Interviewer: The target is a DUF3168 domain-containing protein from an unclassified Aureimonas, possibly just one domain of it: MLPADPALALQAAIRERLLSSPIMGAIFAPMAIVDGPRHPNMFPSITFGTPQTIANDLTLARRHATIALDLHIWTREEASVEASKLAGIVRSALFASPLTSPEISFADVRYQGTRILRDSSSQHGHAVVSVEAIARWRQ

The starting design is an 86-residue minibinder: SFEKKFIKELDEELEKADSEEQKKIIKEYKKIFKELMKKKGDEFDEDDARVLFIAFLQNALAQKLSGEEIKKQLIVFIEEMKKLNQ

This is the structural model for those sequences.
């Protein structure tokens, strides 16, 4: 049995959800949703922040982990209105239905908030959508 | 109307384009957008629709979509956007 990484599974599930959405898949290129600290010089784009994984009680018959993950949404124009509106639509696509993964079920996926970041050194809009999920290994 | 304002914005994008390939994509998008908007005549919320239709163009430029690909995807995109307008 191969151990599944719940943070990687969550990122993959989110990426697949967005790319398969009729609206989101039409505005994000596959190469524009990436892991890493910098946007890929494509707009709009999403980069995943470093996930935080907190292992839950493993003494039960089932394994759980809590994953906190940020989605960084980047827009070409510096104006924060575009980033803010896009973040709302990304949020809606994320929570339209349960996220799925072959080896991990996600329960209690929660929206934790949206921050609009203004960085005078950047020429691009930047929003951060924060989510939290309880991941359970399928057995 | 949203259509008229967005066409003006597409003309501005065309002026900003860096290459003949980009100009071709913007011209195809503009043509297809006009065709589809006249066919149905639906109204969109101007502020939200603008953001999404510009993001569509930016993706089409990044992926270098053909006119056929743009039309196919834009038809579905518009149908889904109408669902959000409920």
């Amino acid at each position: 049995m191969l151990p599944a990484d719940p943070a990687l599974a969550l990122q993959a599930a989110i990426r697949e959800r967005l790319l398969s959405s009729p609206i989101m898949g039409a505005i994000f290129a596959p190469m524009a949703i990436v892991d890493g600290p910098r946007h890929p010089n494509m707009f709009p784009s999403i980069t995943f922040g470093t996930p935080q994984t907190i292992a839950n009680d493993l003494t039960l018959a089932r394994r759980h982990a809590t994953i906190a993950l940020d989605l960084h949404i980047w827009t070409r124009e510096e104006a924060s209105v575009e980033a803010s509106k896009l973040a709302g639509i990304v949020r809606s696509a994320l929570f339209a239905s349960p996220l799925t993964s072959p080896e991990i079920s996600f329960a209690d996926v929660r929206y934790q908030g949206t921050r609009i970041l203004r960085d005078s050194s950047s020429q691009h809009g930047h929003a951060v959508v924060s989510v939290e999920a309880i991941a359970r290994w399928r057995q | 109307s949203f259509e008229k304002k967005f066409i003006k914005e597409l003309d501005e994008e065309l002026e900003k384009a860096d290459s003949e390939e980009q100009k071709k994509i913007i011209k195809e998008y503009k043509k297809i957008f006009k065709e589809l908007m006249k066919k149905k005549g639906d109204e969109f919320d101007e502020d939200d629709a603008r953001v999404l239709f510009i993001a569509f163009l930016q993706n089409a430029l990044a992926q270098k979509l053909s006119g056929e690909e743009i039309k196919k995807q834009l038809i579905v995109f518009i149908e889904e956007m109408k669902k959000l307008n409920q």

How does it sit on the target?

Designer: Mainly through its third and fourth helices. Helix 3 runs from the target's charged Glu82 and Lys85, across Ile27 and Pro44, to the loop at Ala29. Helix 4 covers the target's Pro22, Ile23 and Ala26, and helix 1 reaches its Arg76 and Glu77. Every structure and outcome here is computed, with nothing measured in an experiment.

Interviewer: Does a mutant with leucine in place of Asp48 and valine in place of Phe77 hold the target less well?

Designer: No, the predicted hold is about the same, and the starting design stays. On helix 3, Leu48 touches the target's Lys85 but cannot form aspartate's salt bridge. On helix 4, Val77 keeps the target's Ile23 while letting go of Ala26 and Ile27. Either both substitutions matter little or their effects cancel.

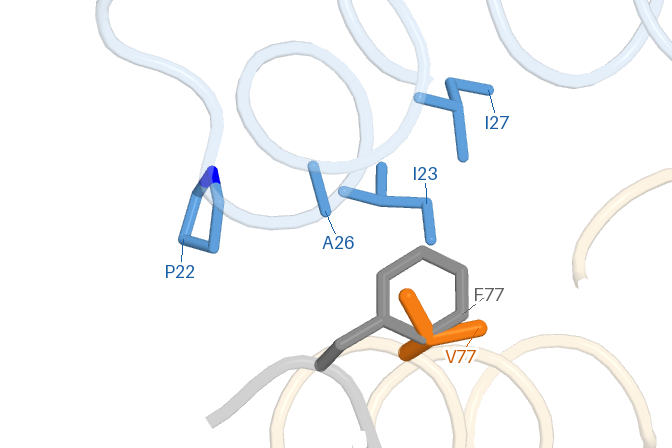
Valine in place of Phe77, with the old side chain gray, the new one orange, and target Pro22, Ile23, Ala26 and Ile27 blue. In every panel, a dashed line is a polar contact in that particular model; a bond that most other predictions lack is treated as absent in the text.

Interviewer: In what direction, if any, do leucine in place of Phe56 and arginine in place of Gln63 move binding?

Designer: Sharply downward in the prediction, so both are dropped. The original helix 3 residues rest on the target's Ala26 and Ala29, respectively. The mutant cannot be placed reliably, leaving no new contacts to interpret.

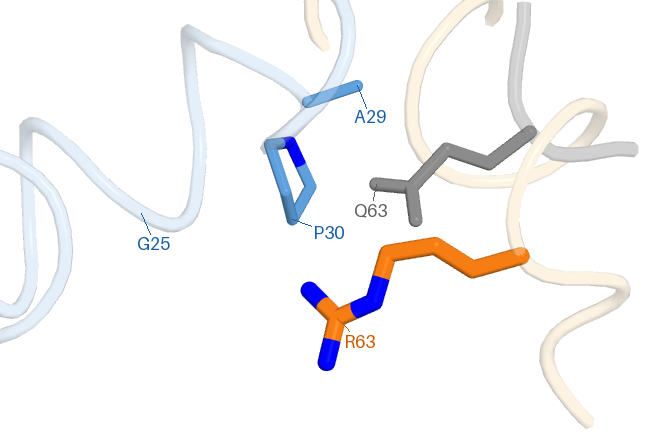
Arginine in place of Gln63, with target Gly25, Ala29 and Pro30.

Interviewer: Is glutamate in place of Asp47, with asparagine in place of Phe77, favourable?

Designer: No, it is predicted to be very unfavourable and is not kept. Asp47 only grazes the target's Lys85, whereas Phe77 covers its Ile23, Ala26 and Ile27. A polar amide may suit that greasy patch poorly, but the mutant's position is uncertain and neither substitution is isolated.

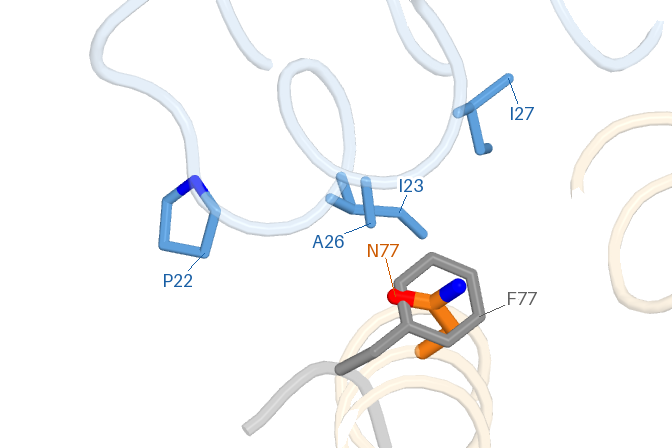
Asparagine in place of Phe77, with target Pro22, Ile23, Ala26 and Ile27.

Interviewer: What do glutamine in place of Val51 and glutamate in place of Leu84 do to affinity?

Designer: They greatly reduce predicted affinity and are discarded. Val51 lies against the target's Glu82 and Lys85, and Leu84 against its Ile23. Making both polar plausibly spoils that packing, though no dependable arrangement emerges to show it.

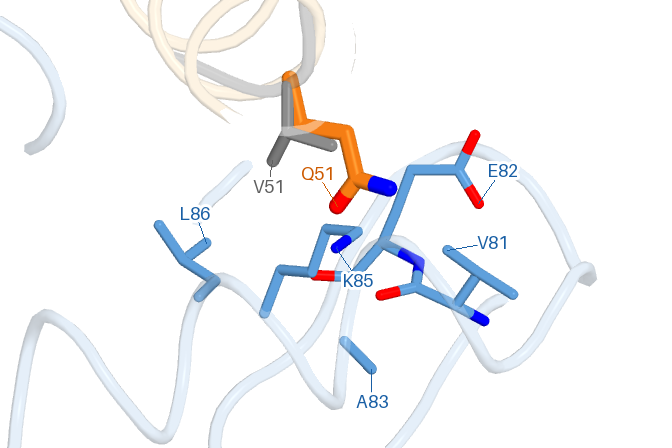
Glutamine in place of Val51, overlaid on the earlier design's pose, with target Glu82, Lys85 and Leu86.

Interviewer: Does leucine in place of Phe56, by itself, loosen the hold?

Designer: Yes, the modelled hold is far weaker, so the starting design stands. Leucine touches the target's Ala26 as the ring does, but contacts shift elsewhere: the binder's Asn59 and Phe77 stop packing against Ala26, while its Ala62 gains the target's Met42. These mixed changes don't readily explain the large loss. Leucine could, however, account for the earlier result with Arg63.

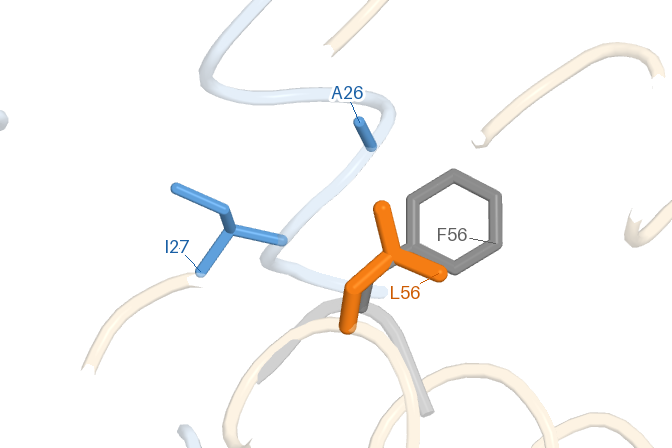
Leucine in place of Phe56, with target Ala26 and Ile27.

Interviewer: Which way does binding move with serine in place of Phe56 and asparagine in place of Gln73?

Designer: Upward, by prediction, and this becomes the best design so far. Ser56 only brushes the target's Ala26 and Ile27. On helix 4, Asn73 packs against Ala26 and hydrogen-bonds to its backbone, where glutamine hardly makes contact. The binder's Asn59 also gains the target's Gly25 backbone and Phe28. Removing the ring may let the amides settle closer, but neither substitution can take sole credit.

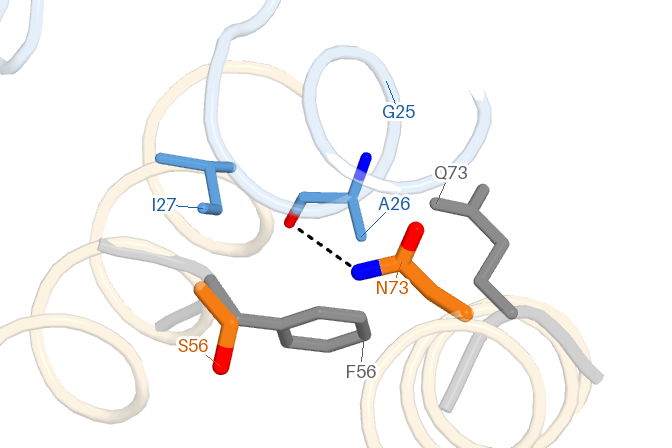
Asparagine in place of Gln73 and serine in place of Phe56, with target Gly25, Ala26 and Ile27.

Interviewer: On that design, are arginine in place of Glu13 and alanine in place of Val76 favourable?

Designer: No, they are computed to be strongly unfavourable and are left behind. Position 13 loses its salt bridge to the target's Arg76 and now carries the same charge as that residue. Alanine loses valine's contact with the target's Pro22. Either loss could matter.

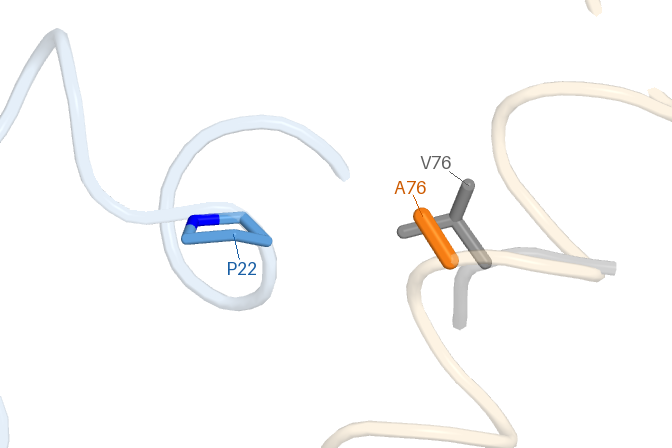
Alanine in place of Val76, with target Pro22.

Interviewer: What happens to affinity with tryptophan in place of Asn73 and valine in place of Glu80?

Designer: Predicted affinity falls steeply, so neither stays. Asn73 bonds to the backbone of the target's Ala26, and Glu80 lies on its Pro22 and Ile23. A bulky ring may not fit where the small amide does, but the mutant has no trustworthy placement to confirm that.

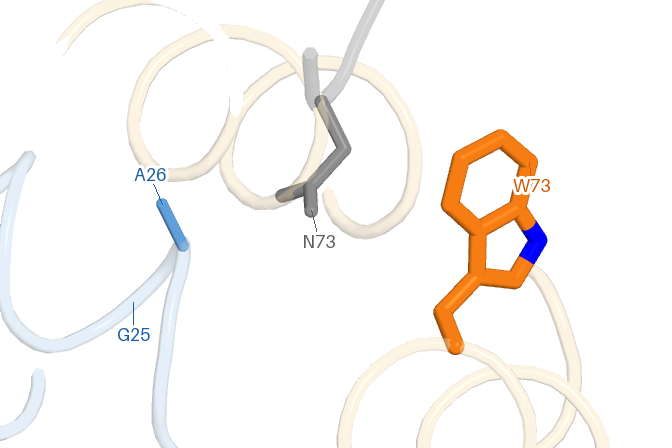
Tryptophan in place of Asn73, overlaid on the earlier design's pose, with target Gly25 and Ala26.

Interviewer: Does isoleucine in place of Val76 weaken the hold?

Designer: No, the expected hold is essentially unaffected, and valine remains. Both branched, nonpolar side chains meet the target's Pro22, and the extra carbon finds no new partner.

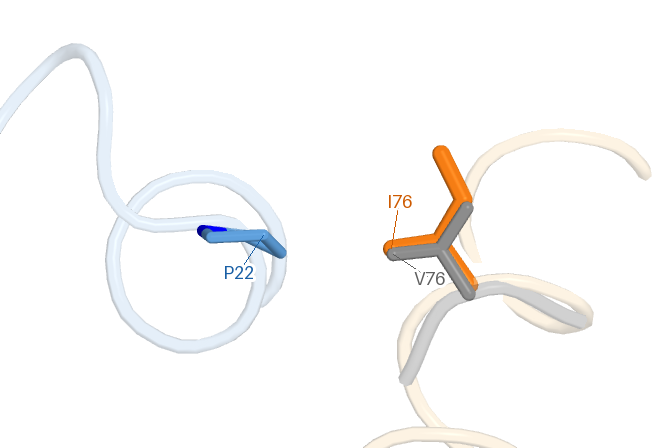
Isoleucine in place of Val76, with target Pro22.

Interviewer: Where do alanine in place of Glu13 and glutamate in place of Lys16 take binding?

Designer: Far downward in the prediction, so they are set aside. Replacing Lys16 removes a like charge near the target's Arg76, but Glu16 forms no lasting contact, and Ala13 gives up the salt bridge to Arg76. Both mutants lacking that bridge fare badly, which suggests it matters, though each carries another substitution.

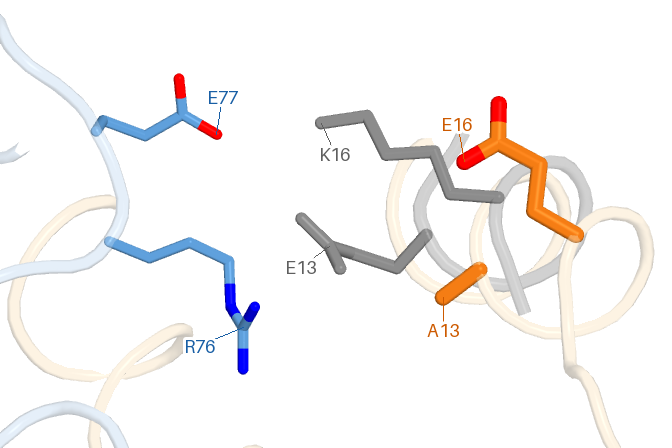
Glutamate in place of Lys16 and alanine in place of Glu13, with target Arg76 and Glu77.

Interviewer: Is threonine in place of Asp48, with isoleucine in place of Val51, a favourable change?

Designer: It is predicted to be neutral and is not adopted. Threonine trades the salt bridge to the target's Lys85 for a hydrogen bond. Isoleucine keeps valine's contacts and adds the target's Val81, while the binder's Asn59 and Asn73 lose some packing. Preserving each position's polar or nonpolar character may explain the tolerance.

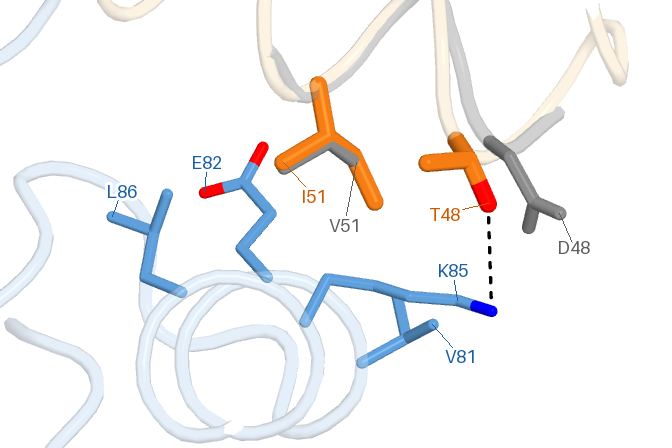
Isoleucine in place of Val51 and threonine in place of Asp48, with target Val81, Glu82, Lys85 and Leu86.

Interviewer: What do tyrosine in place of Arg50 and isoleucine in place of Leu84 do to affinity?

Designer: They cut computed affinity heavily and are dropped. Tyrosine loses arginine's salt bridge to the target's Glu82. Leu84 rests on the target's Ile89 in the best design so far, and the differently branched isoleucine scarcely reaches it. This pair cannot separate those losses.

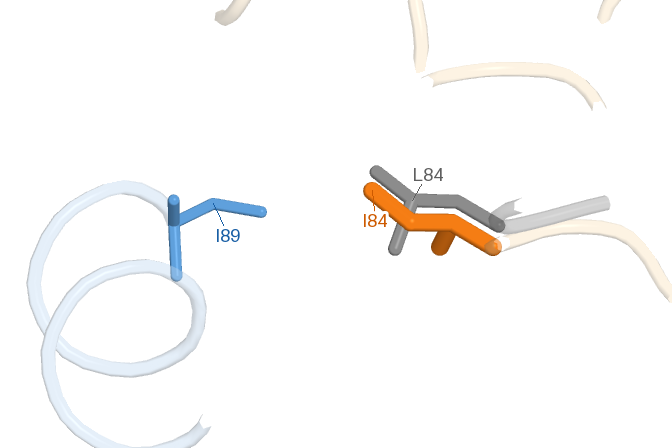
Isoleucine in place of Leu84, with target Ile89.

Interviewer: Does glutamate in place of Lys39 reduce the hold?

Designer: No, the modelled hold is about the same, and lysine stays. Neither residue at this helix 2 position steadily contacts the target, presumably why reversing the charge does so little.

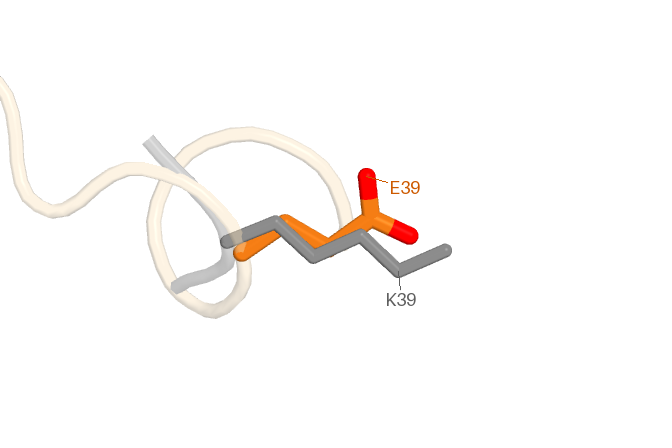
Glutamate in place of Lys39, with no target residue near enough to draw.

Interviewer: In what direction does leucine in place of Asp48, alone, move binding?

Designer: Downward, as predicted here, so aspartate remains. Leucine still lies against the target's Lys85 but loses the salt bridge, and the binder's Leu84 slips off the target's Ile89. Given the tolerated threonine mutant, I infer that Lys85 prefers a polar partner, a preference that Val77 may mask in the earlier leucine mutant.

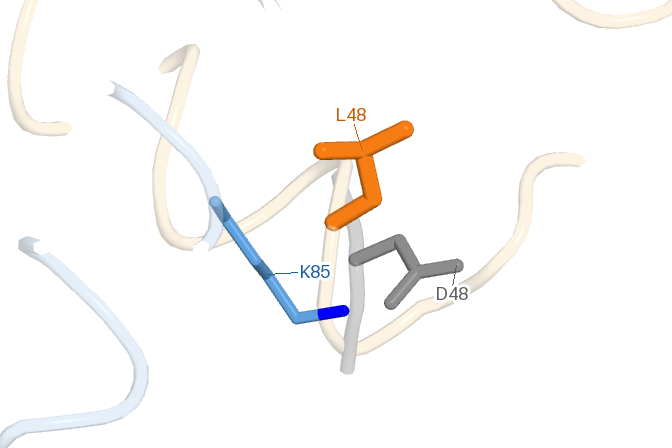
Leucine in place of Asp48, with target Lys85.

Interviewer: Is valine in place of Phe77 favourable on its own?

Designer: Yes, it is predicted to be favourable and joins the best design so far. Valine only skims the target's Ile23, Ala26 and Ile27, which the ring covers, but its neighbour Val76 picks up Ile23 and Ala26. The binder's Val51 gains the target's Leu86, although Asn73 loses its hydrogen bond. A smaller nonpolar residue may let the helices seat better. That fits cancellation in the earlier pairing with Leu48, though the background differs.

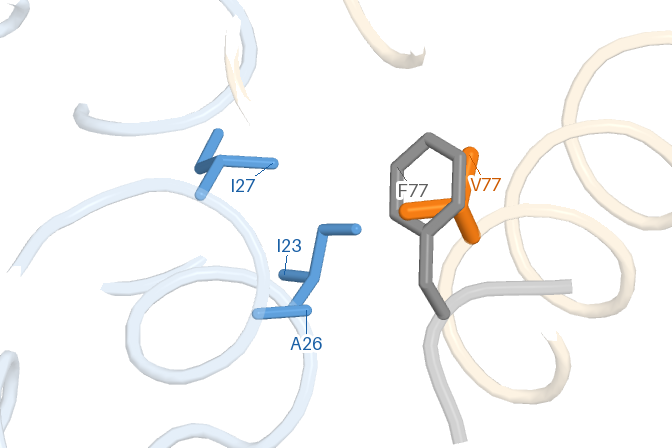
Valine in place of Phe77, with target Ile23, Ala26 and Ile27.

Interviewer: How does affinity respond to serine in place of Ala55 and asparagine in place of Glu80?

Designer: Predicted affinity drops a long way, and neither is kept. Ala55 nestles against the target's Ile27 and Pro44, and Glu80 against its Ile23 and Ile89. The mutant sits differently, with Ser55 hydrogen-bonding to the target's Arg110 and Asn80 to its Ala107 backbone. Those bonds probably reflect a disrupted fit at the original nonpolar site.

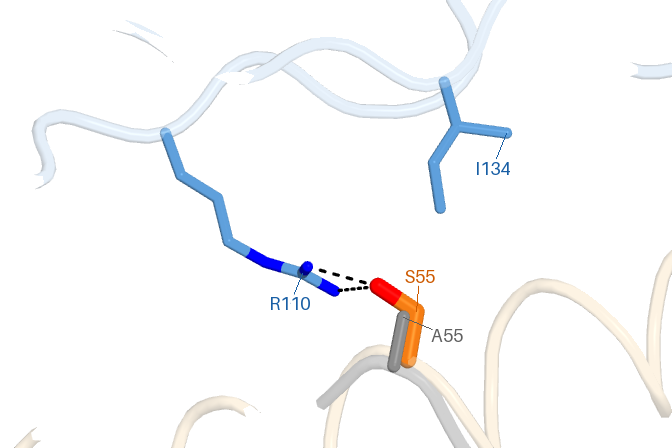
Serine in place of Ala55, with the old binder overlaid on the new pose beside target Arg110 and Ile134.

Interviewer: Does tryptophan in place of Gln63 loosen the hold?

Designer: Yes, the predicted hold is reduced, so glutamine stays. Contact moves from the target's Ala29 to Pro30, and the binder's Asn59 loses the target's Phe28. The large ring may nudge helix 3 away from that loop.

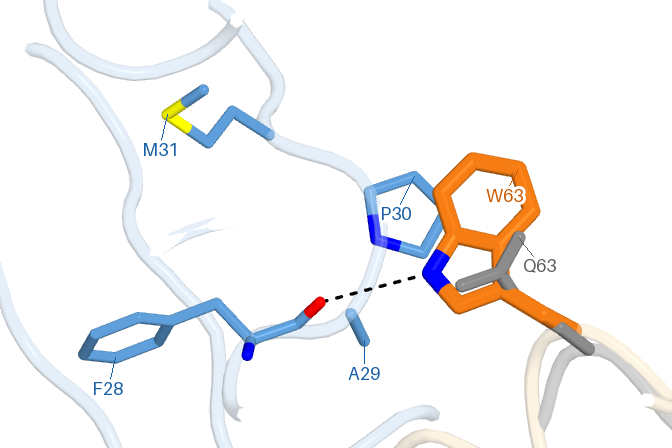
Tryptophan in place of Gln63, with target Phe28, Ala29, Pro30 and Met31.

Interviewer: Which way do lysine in place of Arg50 and arginine in place of Lys71 move binding?

Designer: Predicted binding stays put, and so does the design. Position 71 has no stable target contact either way. Lys50 keeps the positive charge but loses the salt bridge to the target's Glu82. That bridge therefore seems dispensable here, and its loss alone may not explain the Tyr50 mutant.

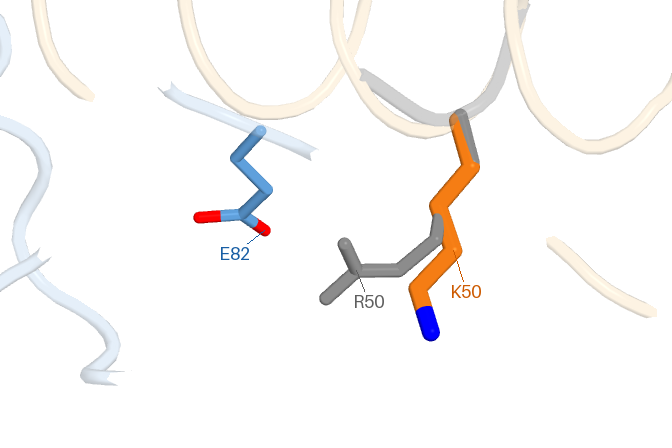
Lysine in place of Arg50, with target Glu82.

Interviewer: Are tyrosine in place of Asp47 and valine in place of Gln58 favourable?

Designer: No, they are computed to be highly unfavourable and are discarded. Tyr47 gains the target's Val81, where aspartate only grazes its Lys85, and the binder's Arg50 loses its salt bridge. Gln58 spans the target's Phe43, Pro44 and Arg76, a patch the shorter valine hardly reaches. Lost reach is a plausible cause, though not an isolated one.

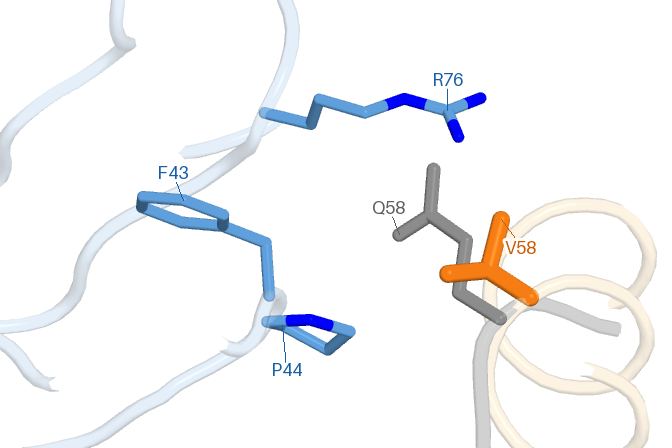
Valine in place of Gln58, with target Phe43, Pro44 and Arg76.

Interviewer: Which design is best overall?

Designer: The one with serine in place of Phe56, asparagine in place of Gln73 and valine in place of Phe77. Its predicted binding is far better than the starting design's, with a confidently modelled interface. Its sequence is: SFEKKFIKELDEELEKADSEEQKKIIKEYKKIFKELMKKKGDEFDEDDARVLFIASLQNALAQKLSGEEIKKNLIVVIEEMKKLNQ

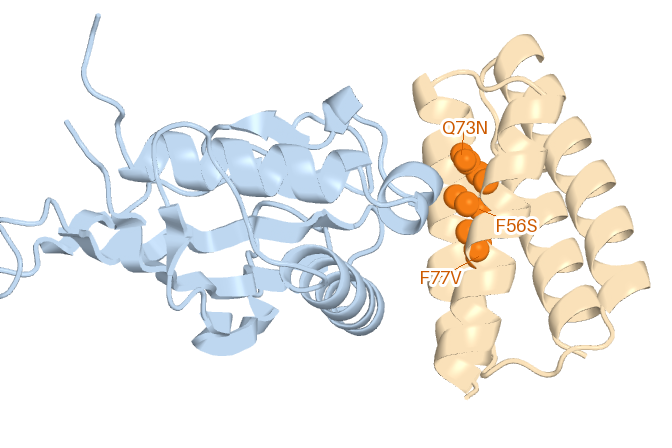
The final complex, with the target pale blue, the binder pale orange and side chains that differ from the start as orange spheres.

Interviewer: What does this target want from a binder?

Designer: The predictions favour compact nonpolar residues on helix 3, with Val51 against the target's Glu82, Lys85 and Leu86, and Ala55 against its Ile27 and Pro44. Amides fill out that face: Gln58 reaches the target's Phe43 patch, Gln63 meets its Ala29, and Asn59, never itself varied, bonds to the backbone of its Gly25, Ala26 and Ala29. On helix 4, Val76 and Glu80 cover the surface around the target's Ile23, helped by a small nonpolar residue at 77 and by Ser56 paired with Asn73. At the edges, the predictions favour an acid at 13 for the target's Arg76, and an acid or hydrogen-bonding residue at 48 for its Lys85.

They argue against leucine at binder positions 48 and 56 and tryptophan at 63. Less certainly, because the evidence comes from paired substitutions, they discourage polar residues at 51, 55 and 77, bulk at 73, and shorter side chains at 58, 76 and 80.